The binder covers a mixed surface on its target, a DUF2797 domain-containing protein from Bacillota: cysteine-bearing loops on one side, and on the other a patch of leucine and phenylalanine bordered by acidic side chains.

Target sequence: MRCPNCNGKDIGKIGIRQYYCWTCFVEMTVENNTLLLHQVEADGSLSSLNDLFNEEERRLYGNS

Starting design, an 89-residue minibinder: SLKSELESLLERLKELRRRAVRAAEEGDEEALERIGEELISLIEEVGRKAGIDSEAKEEFLRSRGGESAAIAMIFLQVMKELRKVIQSQ

Co-folded model of the target and the binder:
């Protein structure tokens, strides 16, 4: 798995279907071959990043 | 409209990031350097049109290691800032 934001390989598994990019601090949750992307903000709130990536970028098994 | 122009800028940022991801996958360091230069120009245009006094340009220049990770973090920072302005329109 590679981070969709930085293309990095420094990905840790932090839960069932839940991964984390240690370079960009992007949280990735796998749902039906799709990555749901989030980031924890400085105030502790959870911010969705999904609208900043297209469907292809968030696909776990690419078909590009 | 301003909102439409800002949305166009956001799409240009997304496309530039996609180019950066491809260049990183291919190990194309010259392409990453050119993308970094394009990113600086695009940050400046976002600042002018969106009225954002972003630290992103200075942060990118300080990180001049030219690493794809530095480029990617700056993309994310600028896009989140621009998205906030768009949503306030």
């Amino acid at each position: 798995m590679r981070c969709p934001n930085c293309n990095g390989k420094d990905i840790g598994k932090i839960g069932i279907r839940q991964y984390y990019c240690w370079t960009c601090f992007v949280e990735m949750t796998v749902e039906n071959n799709t990555l749901l992307l989030h980031q924890v903000e400085a105030d502790g709130s959870l911010s969705s990043l999904n609208d900043l990536f297209n469907e292809e970028e968030r696909r776990l098994y690419g078909n590009s | 409209s301003l909102k439409s122009e800002l949305e166009s800028l956001l799409e240009r940022l997304k496309e530039l990031r996609r180019r950066a991801v491809r260049a990183a996958e291919e190990g194309d360091e010259e392409a990453l350097e050119r993308i970094g230069e394009e990113l600086i120009s695009l940050i400046e245009e976002v600042g002018r049109k969106a009225g954002i006094d972003s630290e992103a340009k200075e942060e990118f220049l300080r990180s001049r290691g030219g690493e794809s990770a530095a480029i990617a973090m700056i993309f994310l920072q600028v896009m989140k800032e621009l998205r906030k302005v768009i949503q306030s329109q």

Binder helices 1 and 4 form the interface, both reaching the target's L52. Each step mutates the working design, meaning the best one so far. The structures and outcomes all come from computational prediction, and none has been measured in an experiment.

## Step 1: G66→F + M73→Q

G66 sits in a binder loop without lasting target contact, while M73, on helix 4, rests against the target's C24 and F25. Compared with the starting design, the pair produces much tighter predicted binding and becomes the working design.

Q73 hydrogen-bonds to the backbone of target T23, and F66 stays off the interface. A directional bond may anchor this edge better, though F66 could also contribute by reshaping its loop.

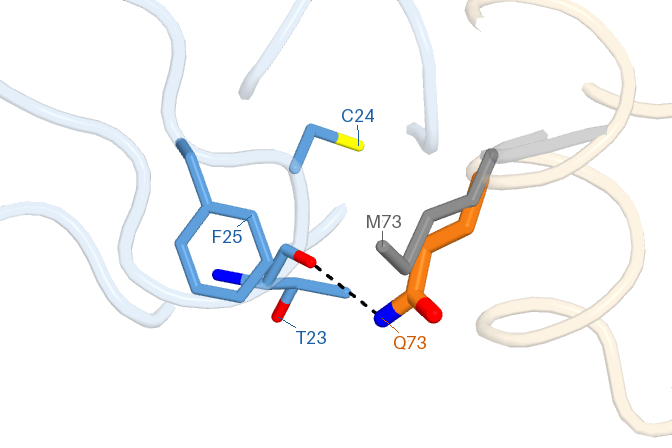
M73→Q beside target T23, C24 and F25, with the old side chain gray, the new one orange and target residues blue. Dashes in these pictures mark polar contacts in a single prediction; only those that persist from model to model count as bonds in the text.

## Step 2: A72→Q + M79→I

On helix 4, A72 touches target C6 and bonds through its backbone to N5, while M79 lies against target L52. This variant's affinity is estimated to be far below that of the working design.

No reliable bound arrangement emerges. Glutamine may crowd the cysteine loop, or the shorter, branched isoleucine may fit poorly against L52.

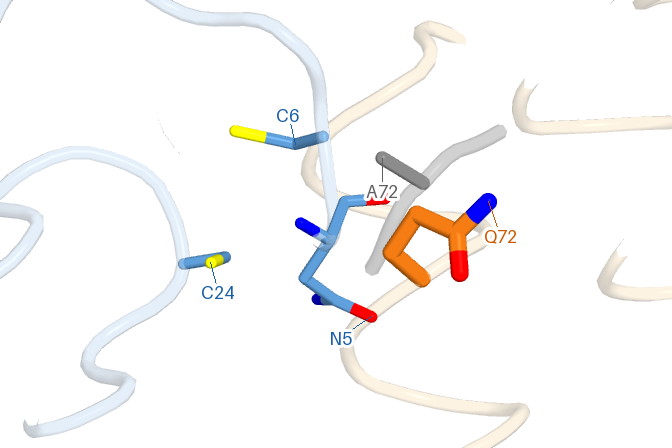
A72→Q with target N5, C6 and C24.

## Step 3: K14→Y + R83→L

K14, on helix 1, bonds to the backbone of target D51. R83, on helix 4, forms a salt bridge with D51 and bonds to the backbone of target S48. Both touch L52. With these mutations, predicted affinity falls sharply.

The binder can no longer be placed with confidence, plausibly because both positive charges around the acidic D51 are gone.

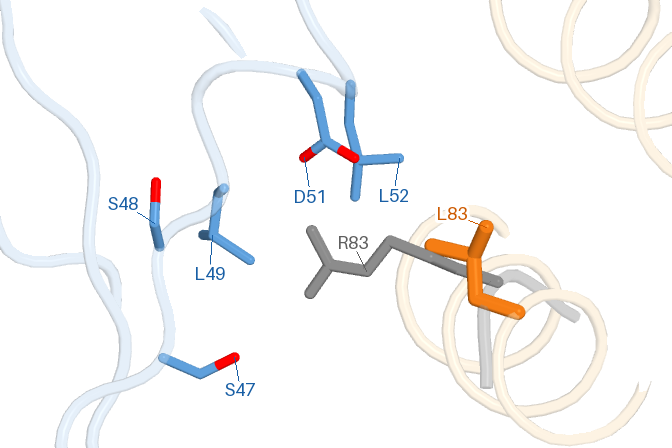
R83→L laid onto the earlier design's pose, with target S47, S48, L49, D51 and L52.

## Step 4: R17→K + K80→R

R17, on helix 1, pairs with target E57, leans on F53 and bonds to the L52 backbone. K80, on helix 4, pairs with target E41, bonds to Q39 and touches L49. The swap produces much looser modelled binding than the working design.

R80 keeps the lysine's partners, and binder E25 and K84 gain contacts with target N7 and E41, respectively. K17 retains E57 and F53 but loses the backbone bond. That loss may be the cost, suggesting that charge alone is insufficient, although R80 could share the blame.

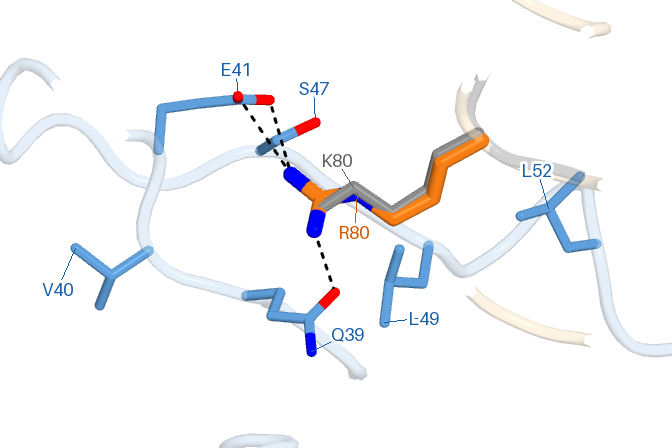
K80→R with target Q39, V40, E41, S47, L49 and L52.

## Step 5: A24→M + Q73→L

A24, on helix 1, only grazes target C6 and N7, and Q73 holds the T23 backbone. The variant's estimated affinity is close to that of the working design, which stays unchanged.

M24 settles against C6 and N7, while L73 trades the hydrogen bond for contact with target C24 and F25. Added nonpolar packing may offset the lost bond, or neither change may matter much.

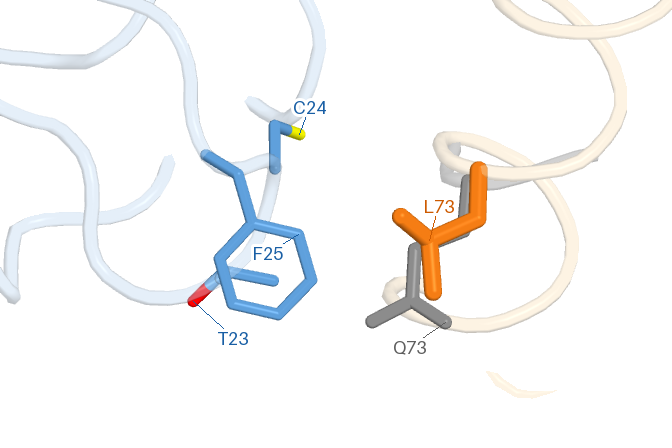
Q73→L with target T23, C24 and F25.

## Step 6: G65→D + A72→S

G65 is a binder loop residue with no persistent target partner, and A72 sits against target N5 and C6. With both mutations introduced, computed affinity falls.

S72 keeps alanine's contacts and D65 gains none, so the contacts do not explain the decline. A hydroxyl may be awkward here, or the loop may miss glycine's flexibility.

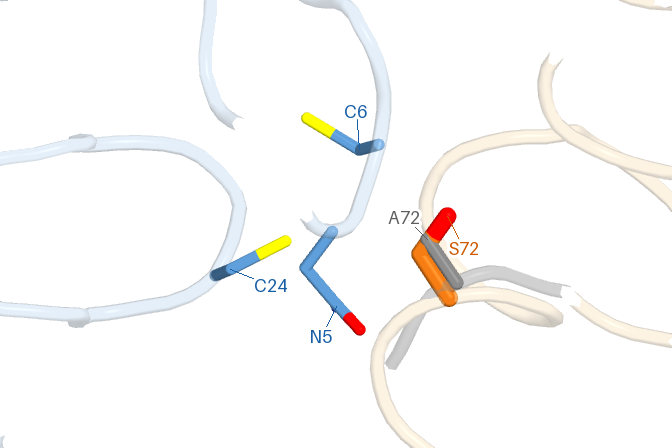
A72→S with target N5, C6 and C24.

## Step 7: R17→E + K80→R

Binder R17 and K80 form salt bridges with target E57 and E41, respectively. Mutating them this way produces far looser predicted binding than the working design.

The docking becomes uncertain. R80 preserves its position's charge, so the likelier cause is E17, which would face E57 with a like charge.

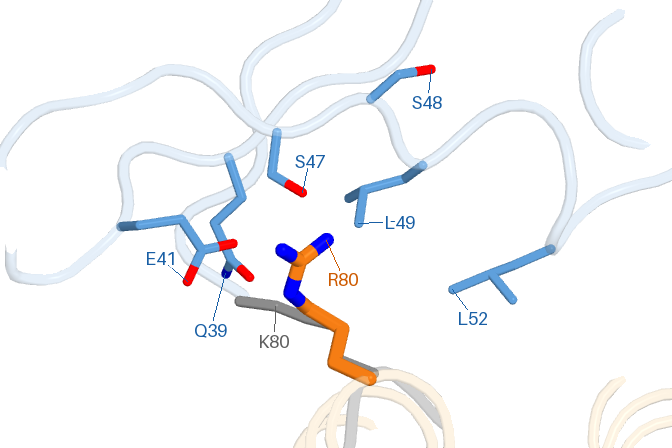
K80→R laid onto the earlier design's pose, with target Q39, E41, S47, S48, L49 and L52.

## Step 8: K14→E + R83→I

Binder K14 and R83 both engage target D51 and L52. The variant's affinity is estimated to be much lower than the working design's.

Its position on the target is unresolved. Isoleucine cannot replace arginine's polar bonds, and glutamate at 14 could repel D51.

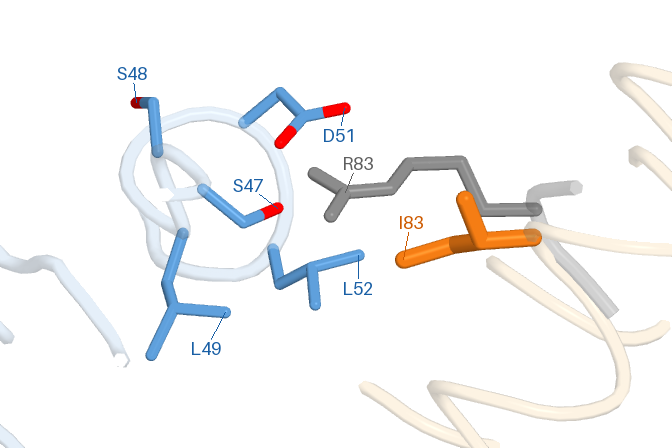
R83→I laid onto the earlier design's pose, with target S47, S48, L49, D51 and L52.

## Step 9: A24→Q + R83→Y

Binder A24 brushes target C6 and N7, while R83 spans target S48, D51 and L52. With these substitutions, predicted affinity drops steeply.

There is no trustworthy complex to inspect. Since position 24 accommodated methionine in step 5, suspicion falls mainly on tyrosine, which cannot form the D51 salt bridge.

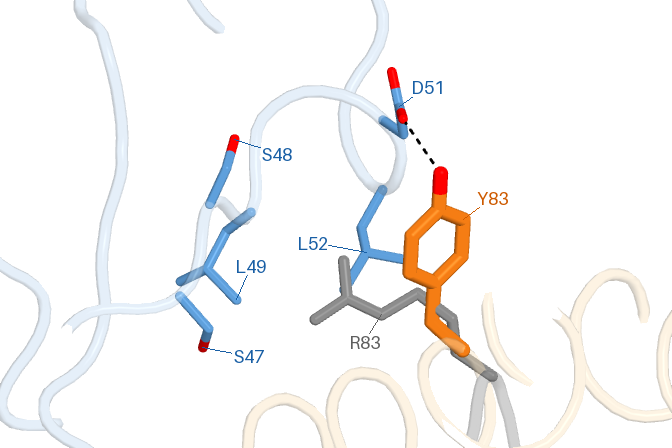
R83→Y with target S47, S48, L49, D51 and L52.

## Step 10: A72→L + Q73→Y

These helix 4 neighbours meet the target's loops, A72 at N5 and C6, and Q73 at T23. Enlarging both produces much weaker modelled binding than the working design.

The binder finds no convincing placement. As in step 2, a larger residue at 72 may push its backbone away from N5, though the tyrosine ring could also interfere.

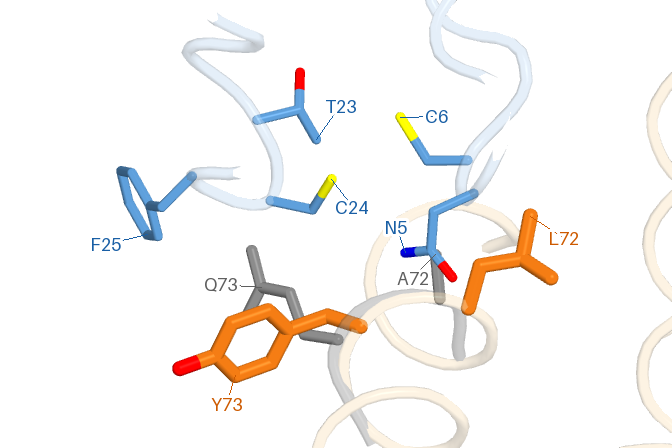
A72→L + Q73→Y with target N5, C6, T23, C24 and F25.

## Step 11: L10→T + R83→Y

L10, on helix 1, touches target L52, as does R83 alongside its bonds to S48 and D51. The variant's estimated affinity lies far below the working design's.

Its bound geometry is uncertain. Y83 again removes the salt bridge, and the smaller, more polar threonine probably covers L52 less well.

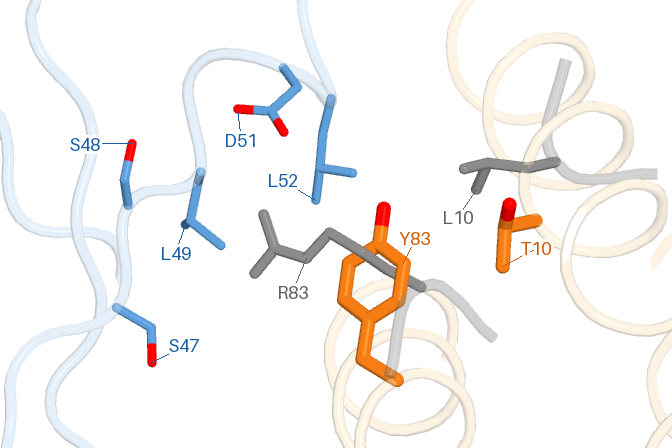
L10→T + R83→Y with target S47, S48, L49, D51 and L52.

## Step 12: R18→Y + R83→N

R18, on helix 1, lies against target E57 in a salt bridge, much as R83 does with D51. With both replaced, computed affinity falls a long way.

No dependable binding mode appears. Asparagine is polar, but neutral and probably too short to substitute for R83, while Y18 removes a charge that complements E57.

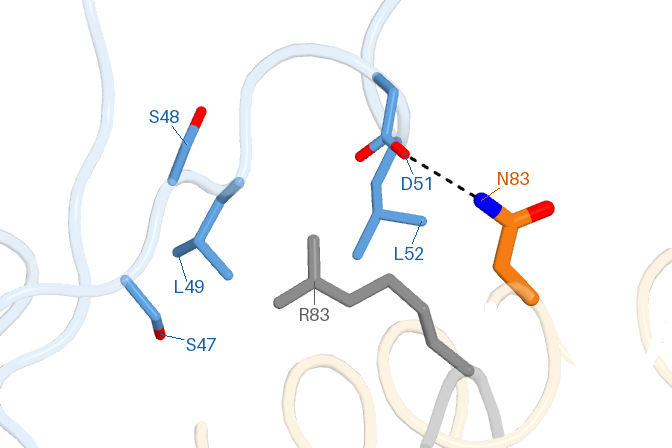
R83→N with target S47, S48, L49, D51 and L52.

## Step 13: R17→E + E25→R

Binder R17 engages target L52, F53 and E57, while E25, two turns along helix 1, skims target N7. Exchanging them produces far looser predicted binding than the working design.

The complex is too uncertain to assign contacts. Net charge is unchanged, which suggests that arginine's location is what counts.

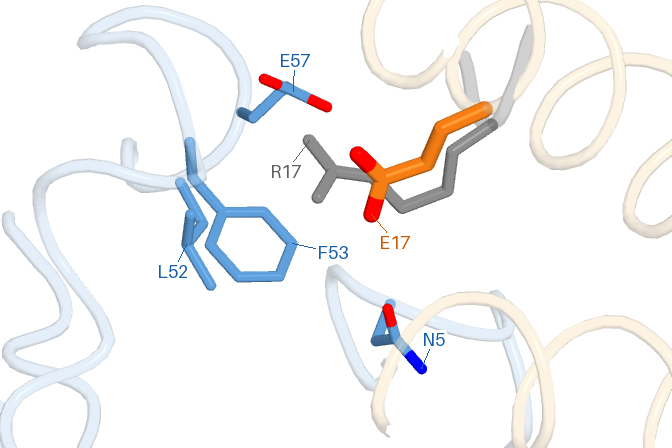
R17→E laid onto the earlier design's pose, with target N5, L52, F53 and E57.

## Step 14: L10→H + R17→V

Binder L10 rests on target L52, and R17 bonds to that residue's backbone while reaching F53 and E57. This variant's affinity is estimated to be much lower than that of the working design.

No clear docking results. Valine offers neither arginine's reach nor its bonds, and histidine is probably a poorer neighbour for L52 than leucine.

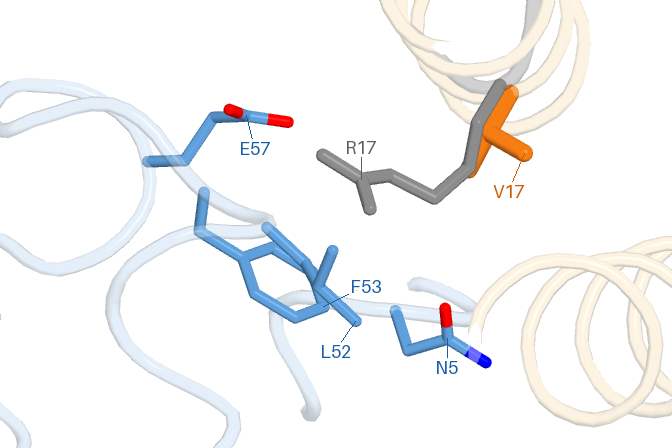
R17→V laid onto the earlier design's pose, with target N5, L52, F53 and E57.

## Step 15: K14→N + R83→M

Binder K14 holds the backbone of target D51, and R83 its side chain. With these mutations, modelled affinity drops heavily.

The binder's placement is again unreliable. Methionine resembles arginine's nonpolar stem, so the result hints that the charged tip matters, although shortening residue 14 may also hurt.

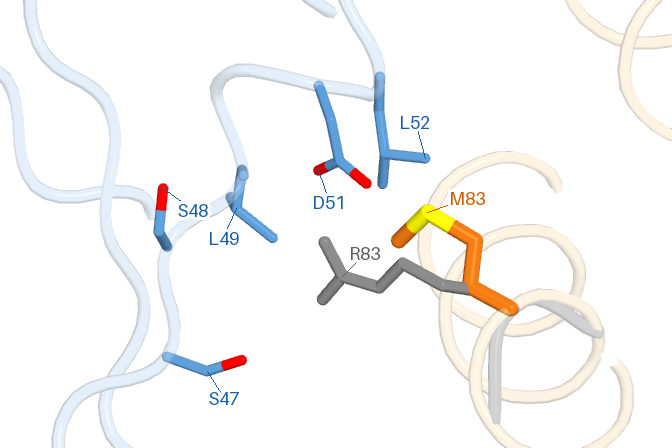
R83→M laid onto the earlier design's pose, with target S47, S48, L49, D51 and L52.

## Step 16: K14→H + R17→K

Binder K14 and R17 hydrogen-bond to the target backbone at D51 and L52, respectively. The pair produces much weaker predicted binding than the working design.

Both bonds disappear. H14 still touches L52, but K17 makes only glancing contact with target P4, N5 and F53, and neither it nor binder R18 pairs with E57. Those backbone bonds may help hold helix 1 in position for its salt bridges.

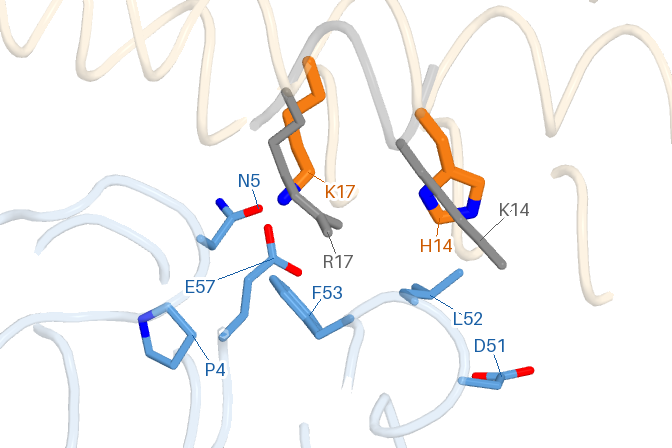
K14→H + R17→K with target P4, N5, D51, L52, F53 and E57.

## Step 17: E37→R + F75→L

Neither E37, on helix 2, nor F75, on helix 4, contacts the target consistently. With these mutations, predicted affinity rises, and both enter the working design.

The new side chains also stay off the interface, but binder R17 and L76 now touch target N5. L75 may let the helices settle differently, or R37 may suit the acidic target at a distance. The two effects cannot be separated here.

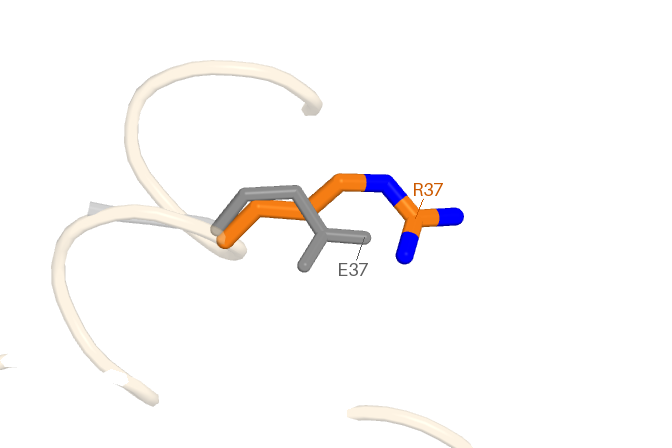
E37→R, with no target residue close enough to be drawn.

## The resulting design

The best design carries E37→R + G66→F + M73→Q + F75→L. Its interface is confidently modelled, and it is predicted to bind far more tightly than the start.

Final sequence: SLKSELESLLERLKELRRRAVRAAEEGDEEALERIGRELISLIEEVGRKAGIDSEAKEEFLRSRGFESAAIAQILLQVMKELRKVIQSQ

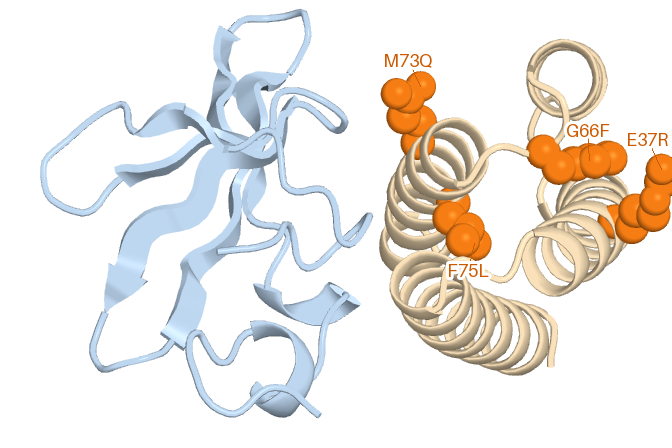
The whole final complex, with the target pale blue, the binder pale orange and side chains that differ from the start as orange spheres.

## What this target wants

The predictions favor long, positive side chains that meet the target's acids and backbone around L52. On the binder, that means R17 for target E57, F53 and the L52 backbone, and R83 for target D51, S47 and the S48 backbone. K14, R18 and K80 support them, reaching the target's D51 backbone, E57 and E41, respectively. Nonpolar binder residues complete the face, with L76 on target L49 and N5, M79 on L52, and V21 on N7.

At the cysteine loops, the predictions favor a small alanine at binder position 72 and glutamine at 73, although leucine there does about as well when paired with M24. Positions outside the interface also deserve attention, since both predicted gains include them.

The changes to avoid are bulk at 72, loss of the positive charge at 14 or 83, and replacement of R17, even by lysine. Because every step changes two residues, these preferences are inferences, firmest at 17 and 83, where different replacements with different partners all bring large predicted losses.